Editing a minibinder against bacterial lactoylglutathione lyase

An arginine on a strand of bacterial lactoylglutathione lyase marked the target site, offering a positive charge for salt bridges and a long aliphatic stem for packing. All structures and outcomes here were computed, and no affinity was measured.

Target sequence: MAKIRHIAIATQDPDKAVEFYKSAFGFRELRKLDNERARGYFLTDGSINIALLKFKTDQLGKGLDYVGLHHFGVYTEDADGCVEKVLAMGGEPYVDEMELTPVDDGKYRRPDKFRGHEGIIFDVADKPWPGTEEYDRA

Starting minibinder: SELEELEDEMRSLNALYLRYVKSGNDEAAKAIRKLLYRKAEEYEDLARENGIDEMEIDFVVNDFGLRSF

Predicted complex (target, then binder):
Amino acid sequence: MAKIRHIAIATQDPDKAVEFYKSAFGFRELRKLDNERARGYFLTDGSINIALLKFKTDQLGKGLDYVGLHHFGVYTEDADGCVEKVLAMGGEPYVDEMELTPVDDGKYRRPDKFRGHEGIIFDVADKPWPGTEEYDRA
Amino acid sequence: SELEELEDEMRSLNALYLRYVKSGNDEAAKAIRKLLYRKAEEYEDLARENGIDEMEIDFVVNDFGLRSF
Repeated sequence: MAKIRHIAIATQDPDKAVEFYKSAFGFRELRKLDNERARGYFLTDGSINIALLKFKTDQLGKGLDYVGLHHFGVYTEDADGCVEKVLAMGGEPYVDEMELTPVDDGKYRRPDKFRGHEGIIFDVADKPWPGTEEYDRA
Repeated sequence: SELEELEDEMRSLNALYLRYVKSGNDEAAKAIRKLLYRKAEEYEDLARENGIDEMEIDFVVNDFGLRSF
């Protein structure tokens, strides 16, 4: 059974968002980021990796001012089998505009990302997100 | 530091990769991405030798879209 291990939230003020969730819920900050795709923070509650991001690319097609759920991610040891089921159910592979040429899969690969039912975006991964139990065991 | 030099090289390669992607030059983009993979392996090896935390290594590599998160 795949397990939810990642949630990405689009926000216009990641600095205030991180302070809110750390103060209200005691989430632990894992890392700041500022790259070509987004600026913000990774947090954890010990079970779920949470990204609070102001996006620099309009990946959802809803504009850069969108606030809300951006995507979620599931962890599974059988990612290939999970992907086959996603495709069989009508999910479509999604490719981020900023990293858009498929390249050799070598040691490194992009997450398997999809648009599912009603266009909801999710990751399927057999590599655990930082701040989760599976990551700590690895 | 040597780690900072490797990170700067990775950043430069990624910037060039993104330029080729935007211009539609897929052949050049793929070539640069392979160079970025090799540089990322050098970064990881050196970072581990210097005792850098594995989580930080994963986040650095993820900044270039080379990790699954």

In the starting model, the binder's third helix met that arginine, Arg31, with Glu56, Phe59 and Asp63. Its second helix lay against target Tyr108, and a short tail ended in binder Phe69. Each step edited the template, meaning the best binder design so far.

The first step, V61L in the third helix, raised predicted affinity and became the template. Binder Val61 had rested on target Tyr108, whereas the leucine found no lasting partner. The binder shifted, bringing its Tyr17 and Val21 onto target Glu97 and its Asn62 into a hydrogen bond with target Arg37. The benefit probably came from this repositioning.

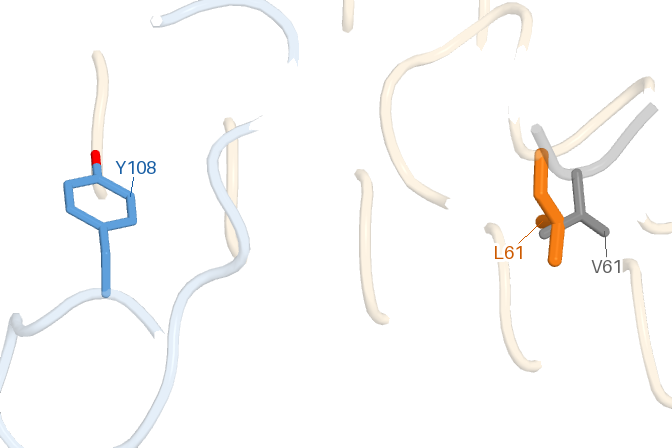
V61L beside target Tyr108, with the old side chain gray, the new one orange and target residues blue. In every panel, a dashed line is a polar contact in that particular model; the text follows the consensus of the predictions, so the two can differ.

With R33L, E54D and E56Q, predicted affinity was lower. In the second helix, binder Arg33 had hydrogen bonded to the backbone of target Met98 and Leu100; leucine offered only packing, against target Leu100 and Val103. Binder Asp54 kept a backbone bond to target Tyr135, but neutral Gln56 gave up the salt bridge to target Arg31. Either polar loss could have mattered.

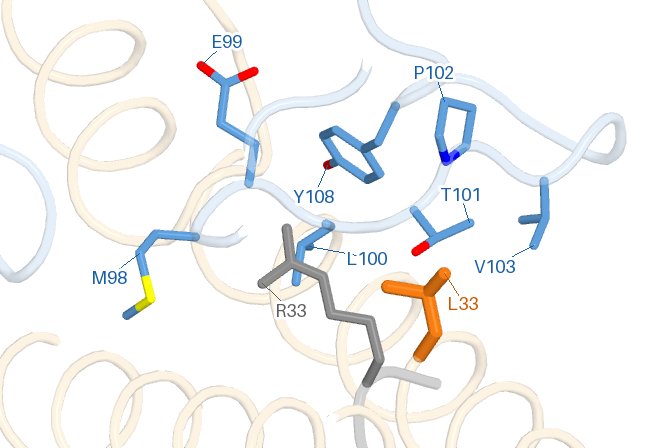
R33L with the target stretch from Met98 to Val103 and Tyr108.

F64M lowered predicted affinity. This third-helix position only grazed the target with either side chain, so its own contacts explained little. Nearby, binder Asp63 lost its salt bridge to target Arg31, suggesting an indirect cost.

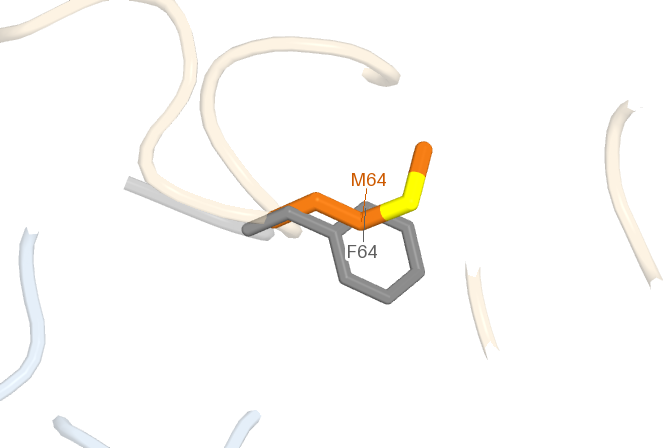
F64M, with no target residue near enough to draw.

Combining K34E, E56K and F69Y made predicted affinity far lower, and the binder could not be placed reliably. Binder Lys34 had been peripheral, Glu56 had paired with target Arg31, and Phe69 had nestled against target Phe42, Trp129 and Pro130. Repulsion between the new lysine and the arginine was plausible, but was not isolated.

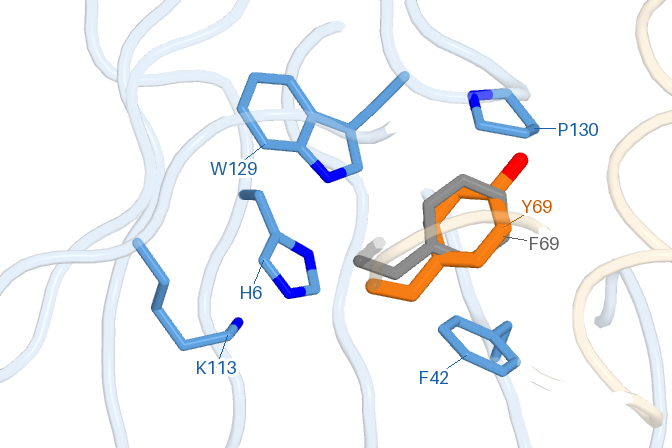
F69Y with target His6, Phe42, Lys113, Trp129 and Pro130.

The step E56L, F59W and N62L gave much lower predicted affinity. Binder Leu56 lost the salt bridge, while Leu62 traded hydrogen bonds with target Arg37 for packing on target Arg31 and Phe42. Binder Trp59 still covered the phenylalanine's patch, but the pose shifted and the first helix lost contacts with target Glu97 and Met98. Extra hydrophobic surface apparently did not compensate.

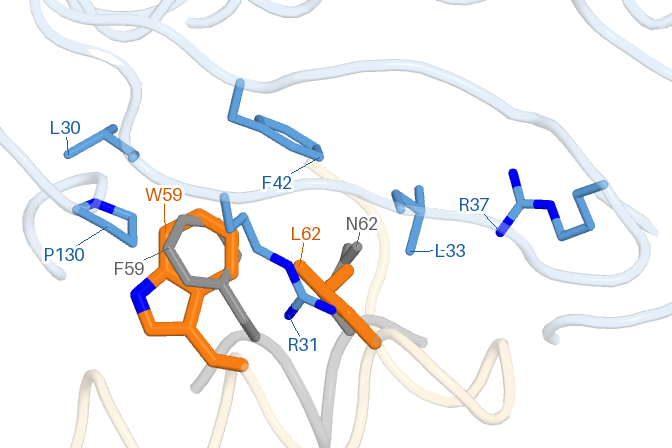
F59W and N62L with target Leu30, Arg31, Arg37, Phe42 and Pro130.

After F64D, predicted affinity fell. Aspartate merely brushed target Arg37 without forming a salt bridge, and binder Asn62 lost a hydrogen bond to that arginine. As with methionine here, the bond from binder Tyr17 to target Glu97 disappeared, so phenylalanine may have helped seat the binder.

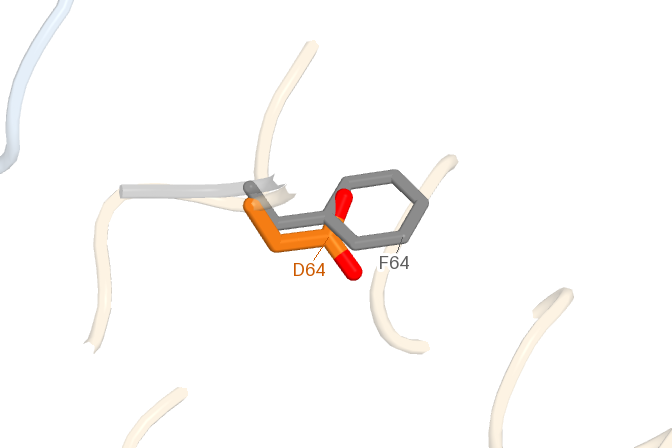
F64D, with no target residue within drawing range.

K30R, F59M and R67L together left predicted affinity far lower. The binder took a different pose, with its residue 30 leaving target Gly106 and Tyr108 for a salt bridge with target Asp78. Binder Met59 held none of the phenylalanine's contacts with target Leu30, Arg31, Phe42 and Pro130, and binder Leu67 lay away from target Lys127. The new ion pair seemed a poor exchange for that packing.

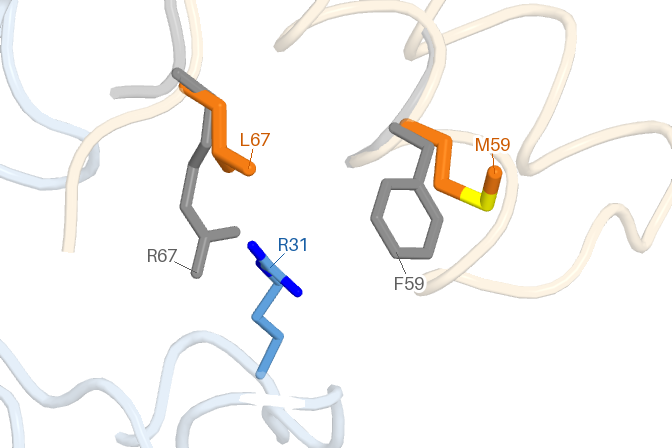
F59M and R67L near target Arg31, with the old binder laid onto the new pose.

For R33K, F59V and D63E, predicted affinity was much lower, with no dependable pose to inspect. In the template, binder Arg33 had held a target loop, Phe59 had covered the hydrophobic patch, and Asp63 had engaged target Arg31 and Asn35. Charges were preserved, so side-chain size and geometry were the likely problem.

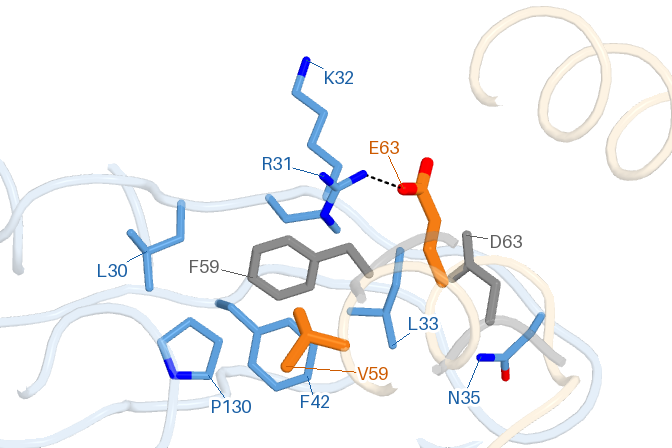
D63E and F59V with target Leu30, Arg31, Asn35, Phe42 and Pro130.

K30V, R67S and F69N sharply lowered predicted affinity and left the binder's placement uncertain. The replaced residues had touched target Tyr108, Lys127 and the Phe42, Trp129 and Pro130 cluster, respectively. A small polar asparagine probably suited that cluster poorly, though the other edits could have contributed.

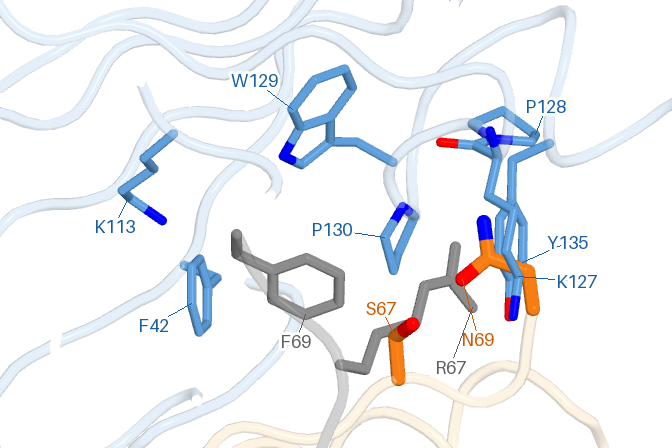
F69N and R67S laid onto the earlier pose, with target Phe42 and Lys127 through Pro130.

R67F alone gave lower predicted affinity. Phenylalanine still leaned on target Lys127 and removed a close pairing of positive charges, but lacked the arginine's hydrogen bond to the backbone of target Pro128. Binder Asp63 also let go of target Asn35. These losses may have outweighed any relief from repulsion.

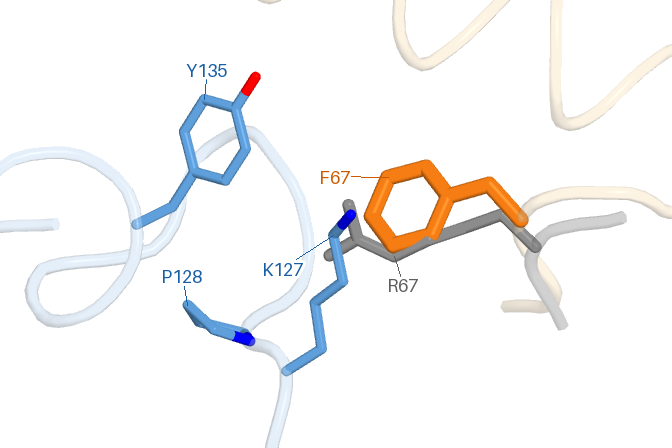
R67F with target Lys127, Pro128 and Tyr135.

With N14T, V60T and F69Y, predicted affinity dropped. Both threonines stayed at the fringe of the interface, like the residues they replaced. Binder Tyr69 retained the hydrophobic contacts but lost backbone hydrogen bonds to target His71 and Lys113, perhaps because the added hydroxyl displaced the chain end.

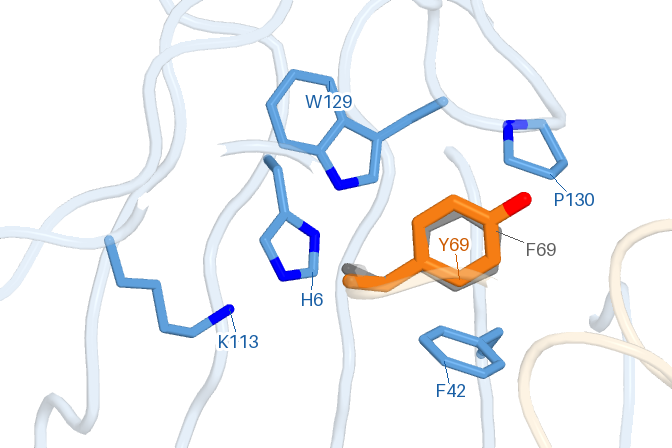
F69Y among target His6, Phe42, Lys113, Trp129 and Pro130.

N14D, R67E and F69M produced higher predicted affinity, and all three entered the template. In the first helix, binder Asp14 turned a marginal position into a salt bridge with target Arg37, while binder Glu67 replaced the like-charge encounter with target Lys127 by another salt bridge. Binder Met69 kept the phenylalanine's packing partners, though not its backbone bonds. Charge matching and a flexible terminal side chain could each have helped.

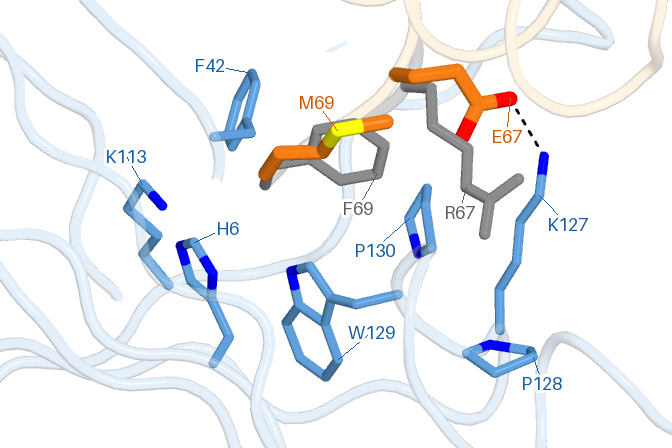
F69M and R67E with target Phe42, Lys113, Lys127, Trp129 and Pro130.

After D14A, L18I and F59Y, predicted affinity was far lower and no reliable complex emerged. Alanine could not sustain the bridge to target Arg37, isoleucine reshaped a side chain that had lain on target Glu36 and Arg37, and tyrosine brought a hydroxyl to a largely nonpolar patch. Their effects could not be separated.

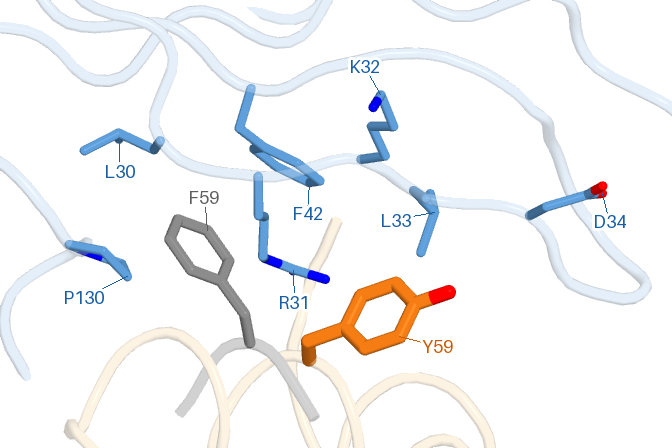
F59Y with target Leu30 through Asp34, Phe42 and Pro130.

Y37A, N62S and D63G lowered predicted affinity greatly. Binder Ala37 lost the tyrosine's packing on target Val103 and Tyr108, while position 62 had little contact to lose in this template. Binder Gly63 made a backbone bond to target Asn35 but could not pair with target Arg31. Glycine may also have loosened the third helix.

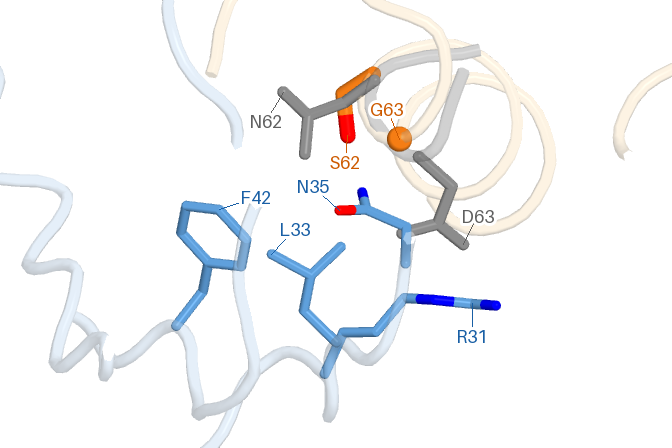
D63G and N62S with target Arg31, Leu33, Asn35 and Phe42.

The step D14N, L66F and E67R gave higher predicted affinity and became the template. Two edits were reversions, surrendering the salt bridges to target Arg37 and Lys127, though binder Arg67 recovered its bond to the backbone of target Pro128. Binder Phe66 lay on target Thr101, where leucine had touched Tyr108, and a shifted pose returned the first helix to target Glu97 and Met98. Those bridges thus appeared dispensable in this setting.

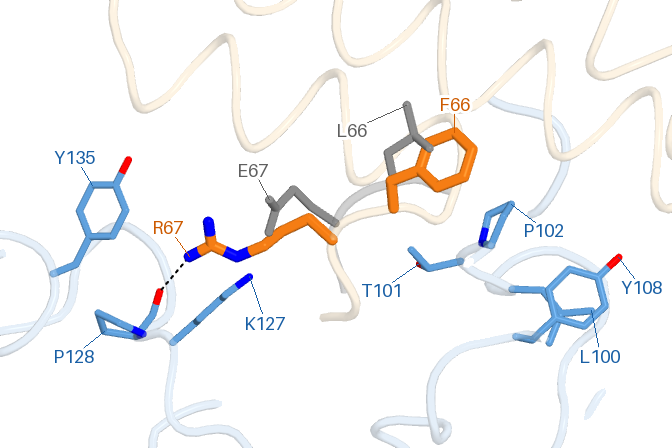
E67R and L66F with target Thr101, Tyr108, Lys127 and Pro128.

With A15I, E54G and E56N, predicted affinity came out much lower. Binder positions 15 and 54 had scarcely reached the target; isoleucine made no stable contact, and glycine gained a backbone bond to target Tyr135. Binder Asn56 lost the salt bridge to target Arg31, a plausible contributor.

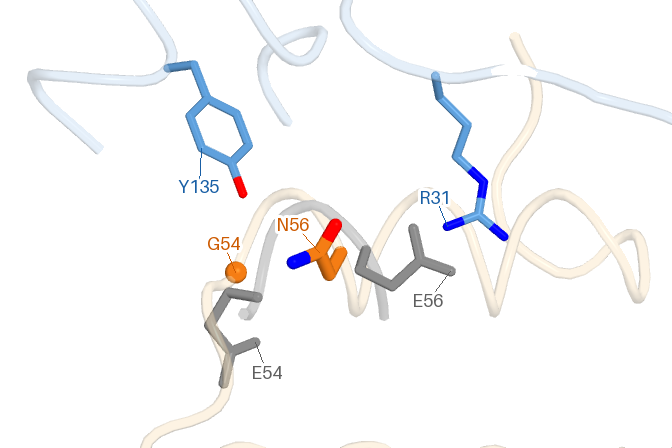
E56N and E54G with target Arg31 and Tyr135.

E56D by itself made predicted affinity far lower. Aspartate still formed the salt bridge with target Arg31, so the contacts did not explain the drop. Glutamate's extra reach or greater helix propensity may have mattered.

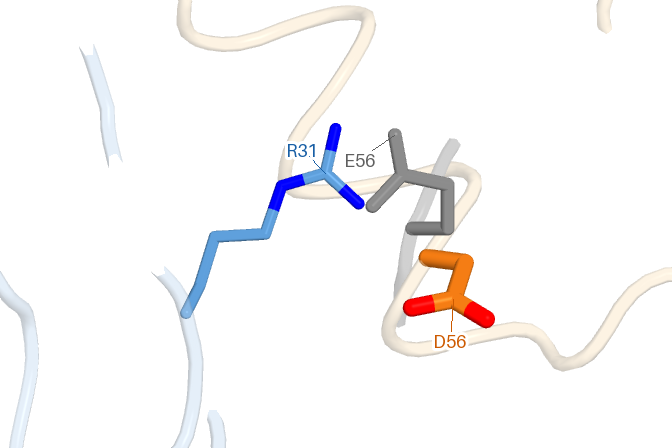
E56D beside target Arg31.

The best design overall carried V61L, L66F and F69M relative to the start, with far higher predicted affinity and a confidently modelled interface.

Final sequence: SELEELEDEMRSLNALYLRYVKSGNDEAAKAIRKLLYRKAEEYEDLARENGIDEMEIDFVLNDFGFRSM

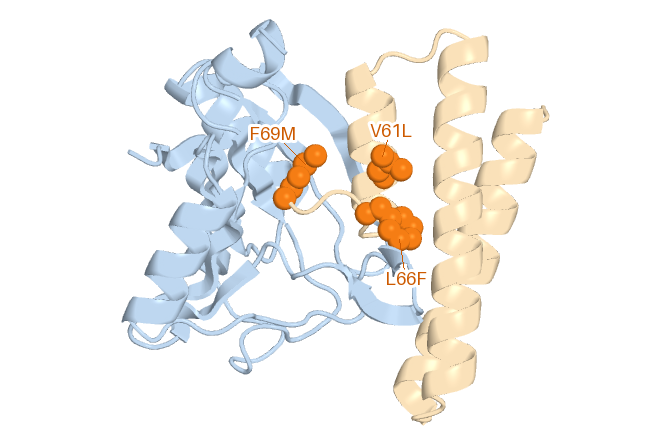
The final complex, with the target pale blue, the binder pale orange and side chains that differ from the start as orange spheres.

The predictions favored a binder that flanked target Arg31 with Glu56 and Asp63 and set Phe59 against target Leu30, Phe42 and Pro130. Every variant altering these binder positions had lower predicted affinity, although only position 56 was edited alone. Along the target loop from Glu97 to Pro102, the favored binder used Tyr17 and Arg33 for hydrogen bonds to the backbone, and Leu18, Val21 and Tyr37 for packing. Its Leu61 and Phe64 were preferred despite little direct contact.

In the binder's tail, the predictions favored a combination of aromatic Phe66 on target Thr101, Arg67 bonding to the backbone of target Pro128, and hydrophobic Met69 against target Phe42, Trp129 and Pro130. They argued against shortening binder Glu56 and, on the weaker evidence of combined edits, against removing its charge, resizing Phe59 or ending the chain with a polar side chain.